A surface that mixes acidic and hydrophobic side chains poses an awkward problem: a binder must cover the nonpolar groups without leaving the neighbouring carboxylates deprived of both water and a partner. The target here, a dual specificity phosphatase from Arcobacteraceae (possibly one domain of it), presented such a surface, formed mostly by helices.

Target sequence: MHNNLHISKLWNVLPNKLYGMPAPEKKDLQNLSDKKIKSIVCLLEDNSNIEDYNTNGFESLWLPVPDDKAPTFEQVEKLVEFVDEQIQKNNPVAIHCQGGKGRTGTLIASYLISKGTSYEEAMEKIELNQANAIKKDFQINFLKELSKKVR

Starting nanobody: QVQLVESGGGLVQPGGSLRLSCAASGFTFKKYTMNWVRQPPGKGLEWVSAILRGGRIRYYADSVEGRFTIIRDNDKKMVYLQMTSLKTEDTAVYYCARVPSSDDEPFFSKAVPEGQGTQVTVSS

In silico complex, binder last:
């Protein structure tokens, strides 16, 4: 049974700038281009998809985050640098893990918090746009710690 | 040649404020975590604060949290330490220190002085 990623599985907290999604298949890459997505951040430990993104004209960033761990603060710094560079170029960014929820939501919230959004507001924006995305205690604790360190 | 030049120290009364500066040259500044460390009279080095390469994520020793703010300017290759509510216990020579950015986290144990430092004296 093929798991078909349709554009309806994209979700966002910054329209035309920053999106979350499940891991795209090669056939989904044209649909992302049609929606003007120009950049992809891959959170999978396996980086085999990066070549496909590059050959299909996407700028990409590989930030491997194990499913059972929070990202590191250095990974957040790399993410913010990449997303800010792409937004400045008017290149919308999509972030994916496998399911497009837990790790993806954590990194999107990390971006918002790093740009000055409170922990509470970031979590509300994630919940509004992808309900129940961030549920693991280690993800929640990471985001609270991040919020404290960026002040 | 790597240079870290600290300045802005002085004599101040308890409760006062100072802003320390560190001018960096001779290395790729934005690839480093920048730190402040201090040496109180007759004591060893004590880590004070760190700021990651992007200038957003900051760390503080418990003794200074809430009173000190670390800032960096990657374009000017500067690090600052804004100190407020100074106490006599803050009296020390202050140094900035660099540690290469890395996913390995005990960066403060690697932060060693490379400059002359700047004297801060907090006295009634």
């Amino acid at each position: 049974m093929h798991n078909n990623l349709h554009i309806s599985k994209l979700w966002n907290v910054l329209p035309n700038k920053l999106y979350g999604m499940p891991a795209p298949e090669k056939k989904d890459l044209q649909n992302l281009s049609d929606k003007k997505i120009k950049s992809i951040v891959c959170l999978l430990e396996d980086n085999s998809n990066i070549e496909d993104y590059n050959t299909n004209g996407f700028e990409s960033l590989w930030l491997p985050v194990p499913d059972d761990k929070a990202p590191t603060f250095e990974q957040v710094e790399k993410l913010v640098e990449f997303v800010d560079e792409q937004i400045q170029k008017n290149n919308p960014v999509a972030i994916h893990c496998q399911g497009g929820k837990g790790r993806t939501g954590t990194l999107i919230a990390s971006y918002l918090i790093s740009k000055g959004t409170s922990y509470e507001e970031a979590m509300e924006k994630i919940e509004l746009n992808q309900a129940n995305a961030i549920k693991k205690d280690f993800q929640i604790n990471f985001l609270k710690e991040l919020s404290k360190k960026v002040r | 040649q790597v240079q870290l030049v600290e300045s802005g120290g002085g004599l101040v009364q308890p409760g006062g404020s100072l802003r320390l500066s560190c001018a960096a040259s001779g290395f790729t500044f934005k690839k480093y975590t920048m730190n402040w460390v201090r040496q109180p009279p007759g004591k060893g080095l004590e880590w004070v604060s760190a700021i990651l390469r992007g200038g957003r994520i900051r760390y503080y020793a418990d003794s200074v949290e809430g009173r000190f703010t670390i800032i960096r300017d990657n374009d000017k290759k500067m690090v600052y330490l804004q100190m407020t509510s100074l106490k006599t216990e803050d009296t020390a020579v202050y140094y900035c220190a660099r540690v290469p950015s890395s996913d390995d986290e005990p960066f403060f144990s690697k932060a060693v002085p490379e400059g002359q430092g700047t004297q801060v004296t907090v006295s009634s």

The structures and effects on binding described here were presumably sensible computational estimates, and none was measured. Numbering runs sequentially along each chain and follows no antibody scheme.

In the starting model, binder Leu52, Gly54, Arg56 and Ile57 surrounded target Glu77, while binder Arg53 paired with target Glu81. Leu52 and Ile57 also lay against target Phe73, and binder residues 57 to 59 met target Lys149. Each variant was made from the incumbent, the best design so far, and its substitutions were carried forward only if it proved superior.

Ile57Leu was far inferior to the starting design by the score. The binder's isoleucine had nestled among target Phe73, Glu77, Leu146 and Lys149, and with leucine no reliable complex was predicted. These isomers differ in where they branch, so shape probably mattered beyond hydrophobicity.

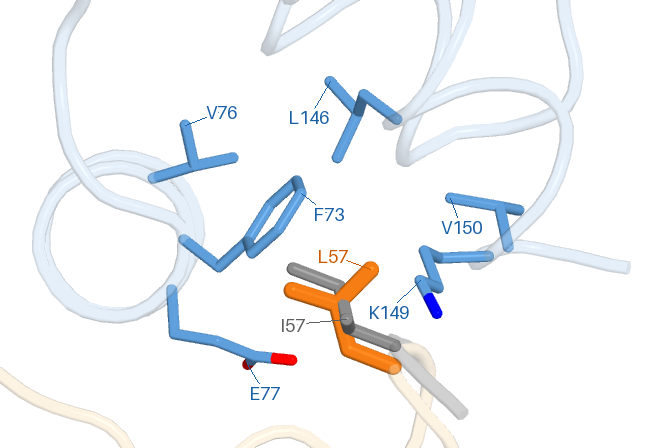
Ile57Leu beside target Phe73, Glu77, Leu146 and Lys149, with the old side chain gray, the new one orange and target residues blue. These views use one predicted model apiece and draw its polar contacts as dashes; the text follows the consensus of the predictions, so the two can differ.

Combining Leu52Ala, Ser102Tyr and Asp103Tyr gave a far inferior variant that could not be placed confidently. Binder Leu52 had covered target Phe73 and Glu77, whereas the other two residues only grazed the surface around target Glu74. Either lost packing or the added aromatic bulk could have been responsible.

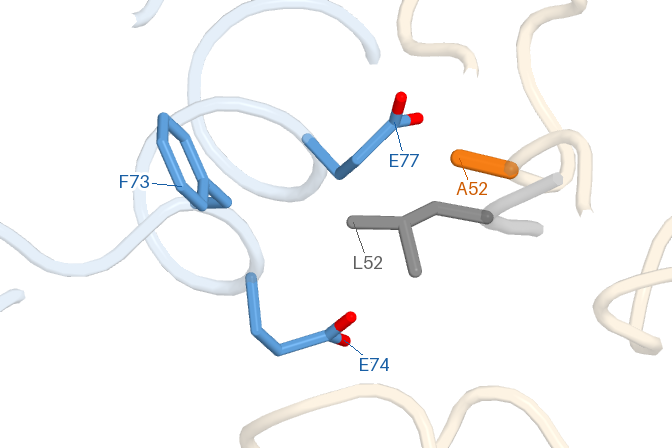
Leu52Ala beside target Phe73, Glu74 and Glu77.

The variant with Leu52Gly, Gly54Lys and Ile57Phe was also far inferior, with no dependable pose. It altered both aliphatic side chains touching target Phe73, along with the glycine whose backbone hydrogen-bonded to target Glu77. A cavity at binder position 52 and crowding at 57 were both plausible.

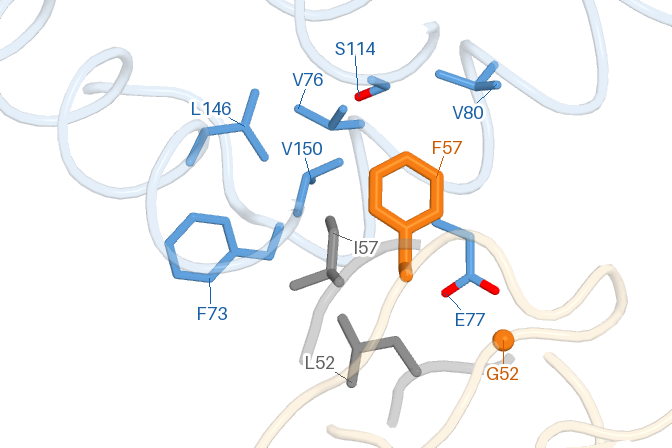
Ile57Phe and Leu52Gly near target Phe73, Glu77 and Leu146.

Ser101Arg with Ser102Arg was inferior by the score. Both binder serines had only brushed target Glu74. Arginines might seem natural partners for that acid, but the prediction yielded no trustworthy arrangement in which to look for a salt bridge.

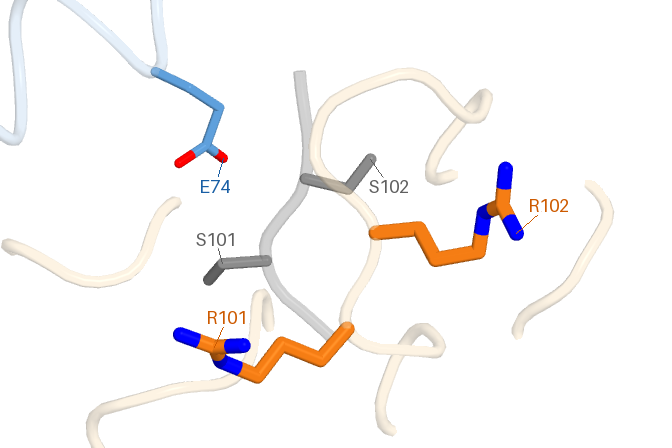
Ser101Arg and Ser102Arg near target Glu74, overlaid on the earlier design's pose.

Together, Gly55His and Arg56Thr proved far inferior. Binder Gly55 had made little contact, but Arg56 had formed a salt bridge with target Glu77 and rested on target Val80 and Ser114. Threonine has neither arginine's reach nor its charge, which may help explain why the placement became uncertain.

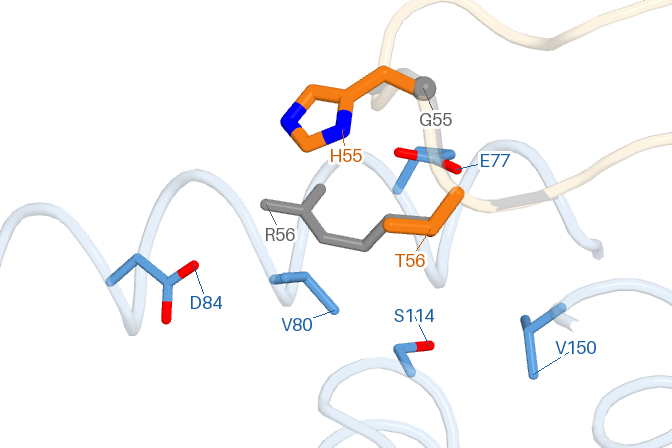
Arg56Thr and Gly55His on the earlier design's pose, near target Glu77, Val80 and Ser114.

Leu52His, Gly54Tyr and Arg58Ala made a far inferior combination, without a credible pose. Binder Gly54 and Arg58 had used their backbones to bond to target Glu77 and Lys149, respectively. Such bonds can survive substitution, but tyrosine restricts backbone geometry more than glycine does, and histidine may have copied leucine's packing on target Phe73 poorly.

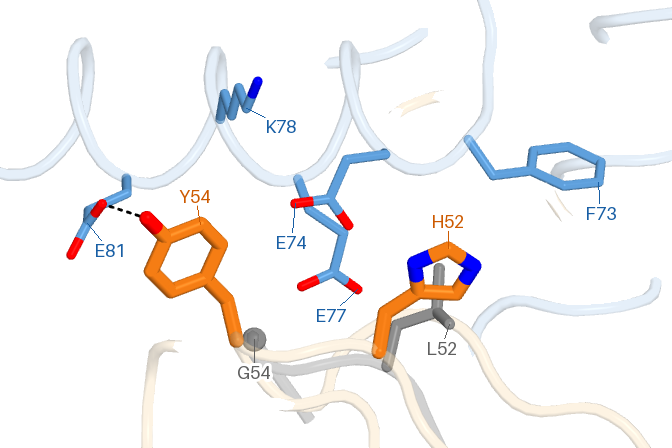
Leu52His and Gly54Tyr beside target Phe73, Glu77 and Glu81.

Arg53Ser was superior by the score and became the incumbent. The binder traded its salt bridge to target Glu81 for backbone and side-chain hydrogen bonds to target Glu74. Backbone bonding to target Glu77 also shifted from binder Gly54 to Gly55 and Arg56, suggesting that the smaller residue let the loop settle differently.

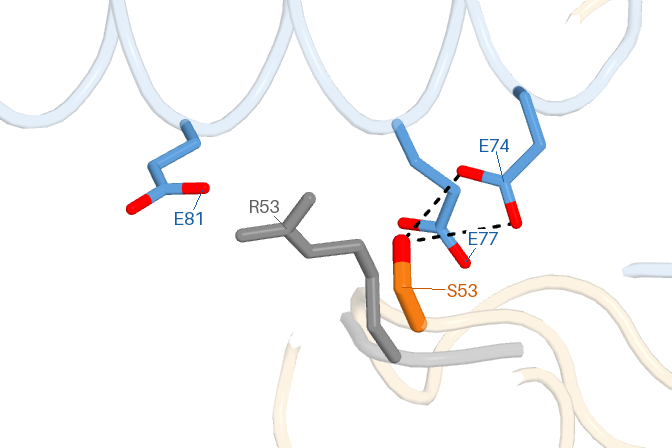
Arg53Ser with target Glu74, Glu77 and Glu81.

Against this incumbent, Ser53His, Tyr59Ala and Ser101Arg were together far inferior, and the docking was unreliable. The binder lost both the hydroxyl that had bonded to target Glu74 and the ring that had leaned on target Lys149. Neither loss could be separated from the effect of the added arginine.

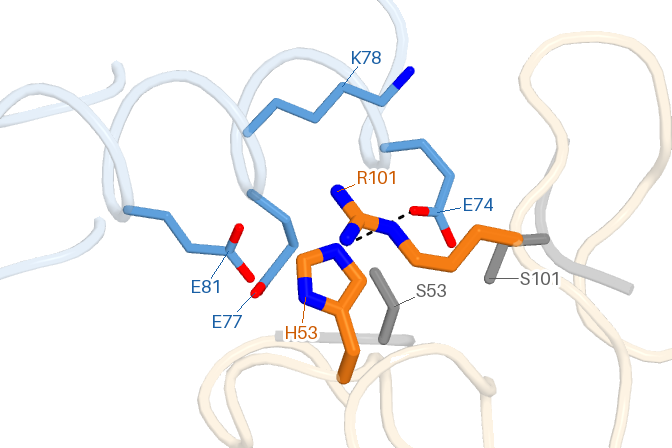
Ser53His and Ser101Arg near target Glu74, Glu77, Lys78 and Glu81.

Arg56Phe alone was far inferior. Binder Arg56 had touched target Val80 and supplied the salt bridge to target Glu77, and its replacement left no convincing pose. A phenyl ring could suit the valine, but it presumably left the carboxylate without a compensating charge.

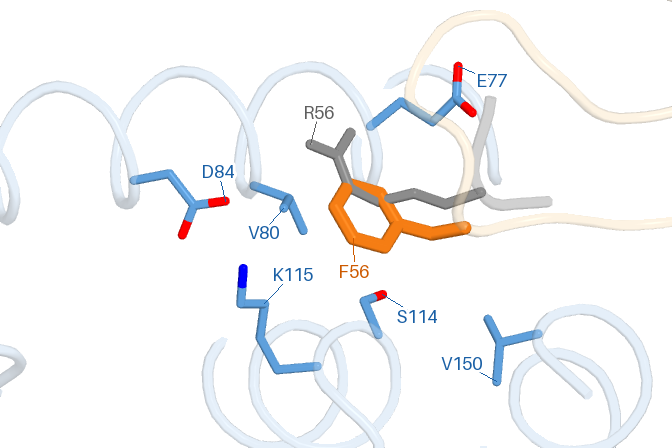
Arg56Phe beside target Glu77, Val80 and Ser114.

Leu52Arg with Tyr59Trp was roughly level with the incumbent and was not kept. Binder Arg52 preserved leucine's packing and added a salt bridge to target Glu77, while Trp59 reached target Phe73 as well as Lys149. Binder Ser53, however, lost its hydrogen bonds to target Glu74, perhaps offsetting those gains.

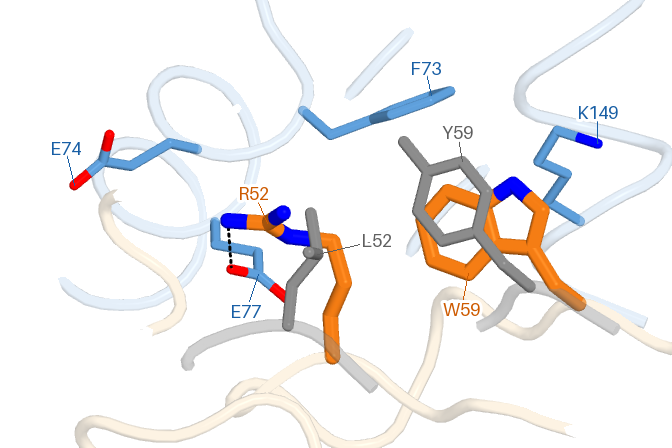
Leu52Arg and Tyr59Trp with target Phe73, Glu74, Glu77 and Lys149.

The combination of Leu52Arg, Arg56Phe and Ser109Glu was far superior by the score, and all three substitutions were carried forward. Binder Arg52 now paired with target Glu77, and Phe56 lay across target Val76, Glu77, Val80 and Ser114. Binder Gly54 regained its bond to that glutamate, while Ser53 and Gly55 lost their hydrogen bonds to the target.

The phenylalanine that had failed alone thus belonged to a successful set. Arg52 had probably taken over the charge pairing, freeing position 56 for nonpolar packing. Binder Glu109 made no lasting contact, although its contribution was never isolated.

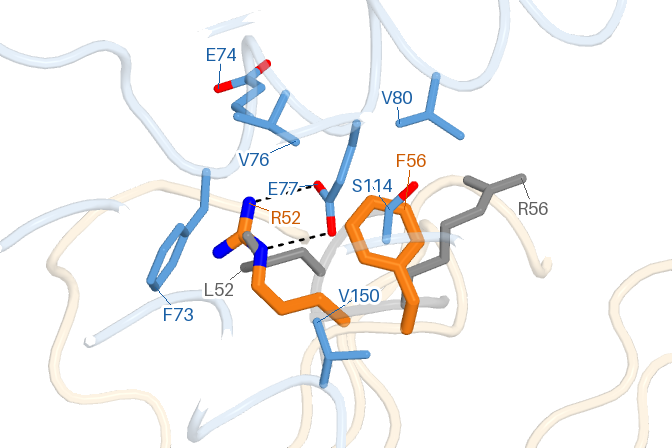
Arg56Phe and Leu52Arg among target Phe73, Val76, Glu77, Val80 and Ser114.

Arg52His produced a far inferior variant with no reliable placement. Histidine is shorter than arginine and mostly uncharged at neutral pH, so it was unlikely to maintain the salt bridge to target Glu77. This supported the idea that binder Phe56 depended on a positive neighbour.

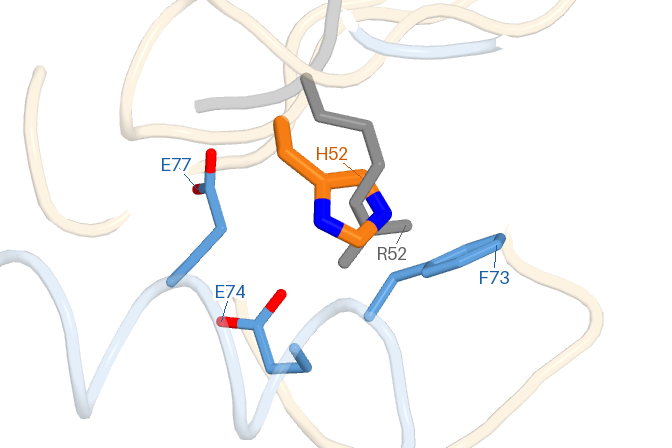
Arg52His beside target Phe73, Glu74 and Glu77.

With Tyr59Trp and Phe107Pro, the design was superior and replaced the incumbent. The binder's larger indole ring spanned target Phe73 and Lys149. Position 107 had no steady contact before or after, but binder Asp104 now packed against target Thr72 and Phe73 and hydrogen-bonded to the latter's backbone. Binder Asp103 lost a hydrogen bond to target Thr72 but escaped the like charge of target Glu74. Proline may have reshaped this loop, though neither substitution was tested alone.

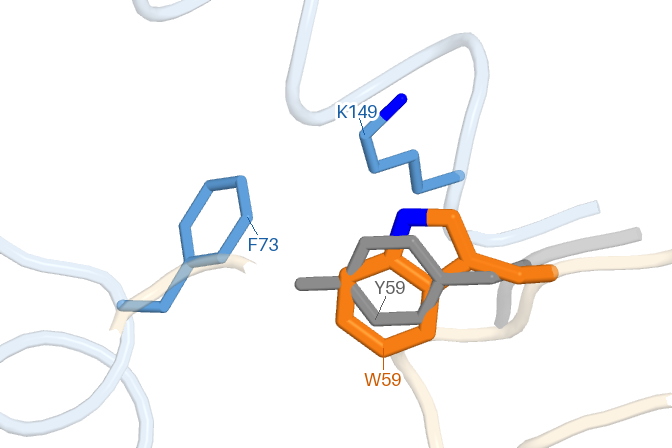
Tyr59Trp with target Phe73 and Lys149.

Lys31Asp, Ser53Arg and Trp59Tyr were jointly inferior. Binder Tyr59 kept contact with target Lys149 but not Phe73, Arg53 only skimmed the surface, and position 31 remained without steady contact. Binder Gly54 and Asp104 also lost their hydrogen bonds to the target, so the cost may have been spread across the interface.

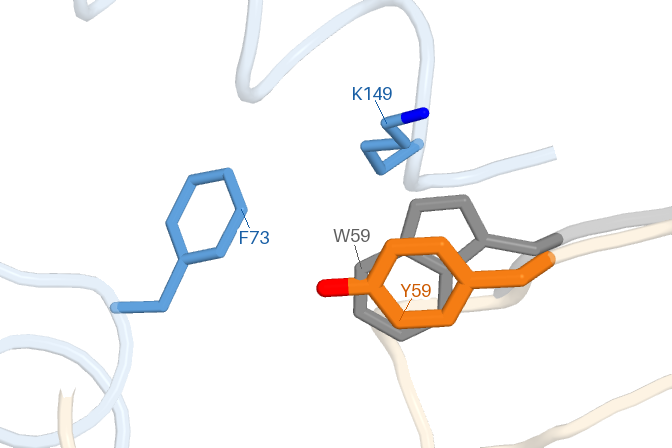
Trp59Tyr with target Phe73 and Lys149.

Introducing Ile57Trp, Arg58Trp and Trp59Asp left the binder far inferior by the score, its position unresolved. This stretch had covered target Phe73 and Leu146 and bonded to the backbone of target Lys149 and Val150. Two bulky rings may not have fitted, and aspartate was a poor substitute for an aromatic face.

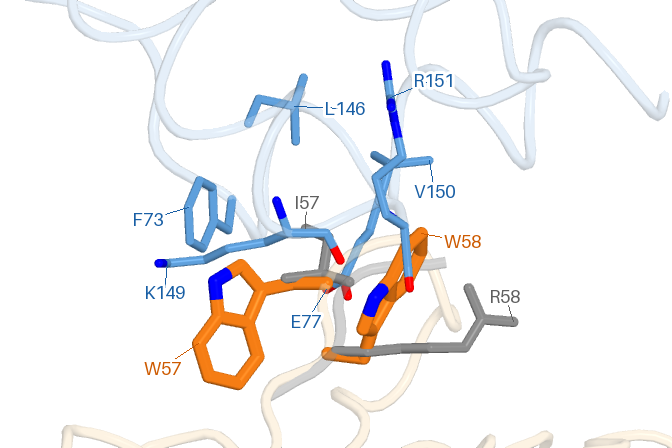
Ile57Trp and Arg58Trp on the earlier design's pose, near target Phe73, Leu146, Lys149 and Val150.

A variant carrying Arg52Leu, Ser53Arg and Ile57Leu was far inferior, although it retained a pose. Binder Arg53 formed salt bridges with target Glu74, Glu77 and Glu81, and Leu57 kept isoleucine's partners. Yet binder position 52 lost its salt bridge and its contact with target Phe73, and Asp104 lost its hold on target Thr72 and Phe73. Extra ion pairs apparently did not compensate.

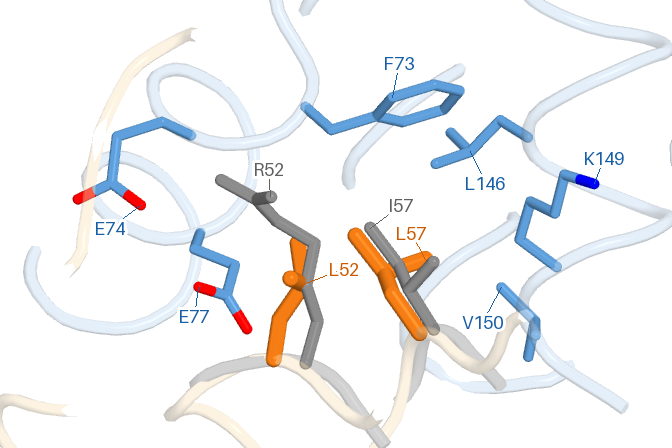
Ile57Leu and Arg52Leu near target Phe73, Glu77, Leu146 and Lys149.

Gly54Asn paired with Asp104Val was far inferior and gave no dependable complex. Valine's side chain cannot accept a hydrogen bond from the backbone of target Phe73, and asparagine may have disturbed the binder's turn beside target Glu77.

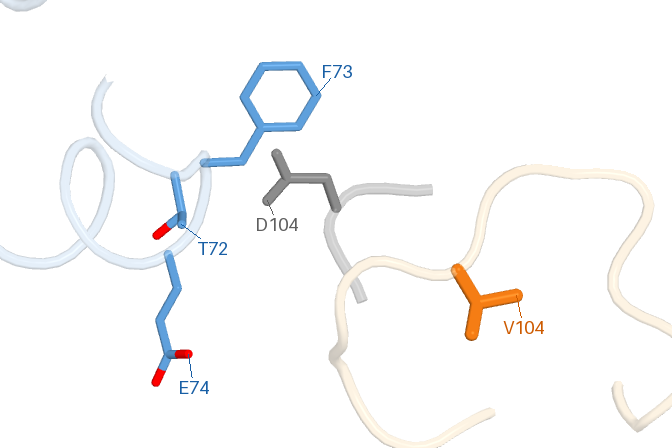
Asp104Val on the earlier design's pose, beside target Thr72, Phe73 and Glu74.

Ile57Val, Arg58Gly and Asp104Glu together were far inferior by the score, again without a secure pose. Valine shortened the side chain facing target Leu146, glycine may have loosened the backbone paired with target Lys149, and glutamate lengthened the acid beside target Phe73. Any of these could have spoiled a close fit.

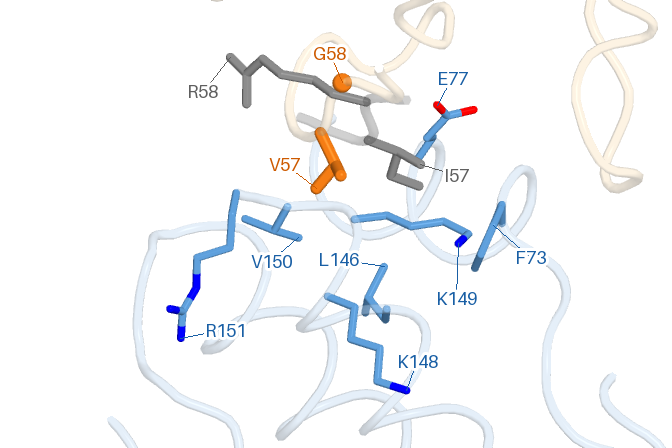
Ile57Val and Arg58Gly on the earlier design's pose, near target Phe73, Leu146, Lys149 and Val150.

The best design overall carried Leu52Arg, Arg53Ser, Arg56Phe, Tyr59Trp, Phe107Pro and Ser109Glu. It was far superior to the start by the score, and its interface was predicted with confidence.

Final sequence: QVQLVESGGGLVQPGGSLRLSCAASGFTFKKYTMNWVRQPPGKGLEWVSAIRSGGFIRWYADSVEGRFTIIRDNDKKMVYLQMTSLKTEDTAVYYCARVPSSDDEPPFEKAVPEGQGTQVTVSS

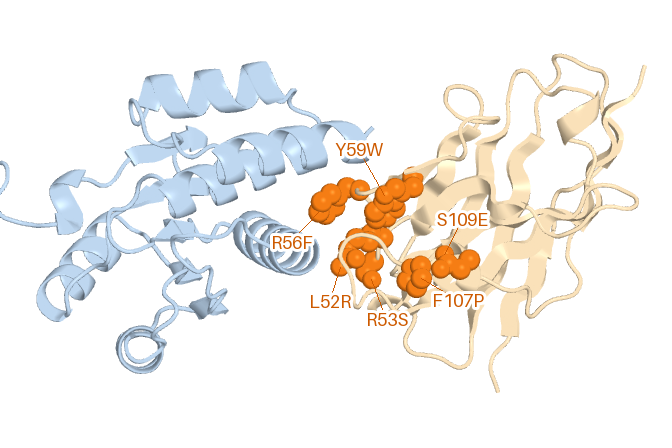
The whole final complex, with the target pale blue, the binder pale orange and side chains that differ from the start as orange spheres.

The predictions favoured a binder that gave target Glu77 a positive partner while covering the nonpolar surface around it. Binder Arg52 supplied the charge, Phe56 covered target Val76 and Val80, and Ile57 and Trp59 enclosed target Phe73 and Lys149. Around this core, the preferred binder had a small serine at 53, glycine at 54, backbone pairing at 58, Asp104 bonded to the backbone of target Phe73, and Lys30 paired with target Glu81.

The predictions argued against removing the binder's arginine at 56 without another partner for the acid, placing histidine at 52, or exchanging Ile57 even for leucine. Variants that replaced Gly54, Arg58 or Asp104, or put arginines at 101 and 102, also fared poorly, though always with several substitutions at once. Positive charge appeared useful where it could meet target Glu77 and leave the surrounding packing intact.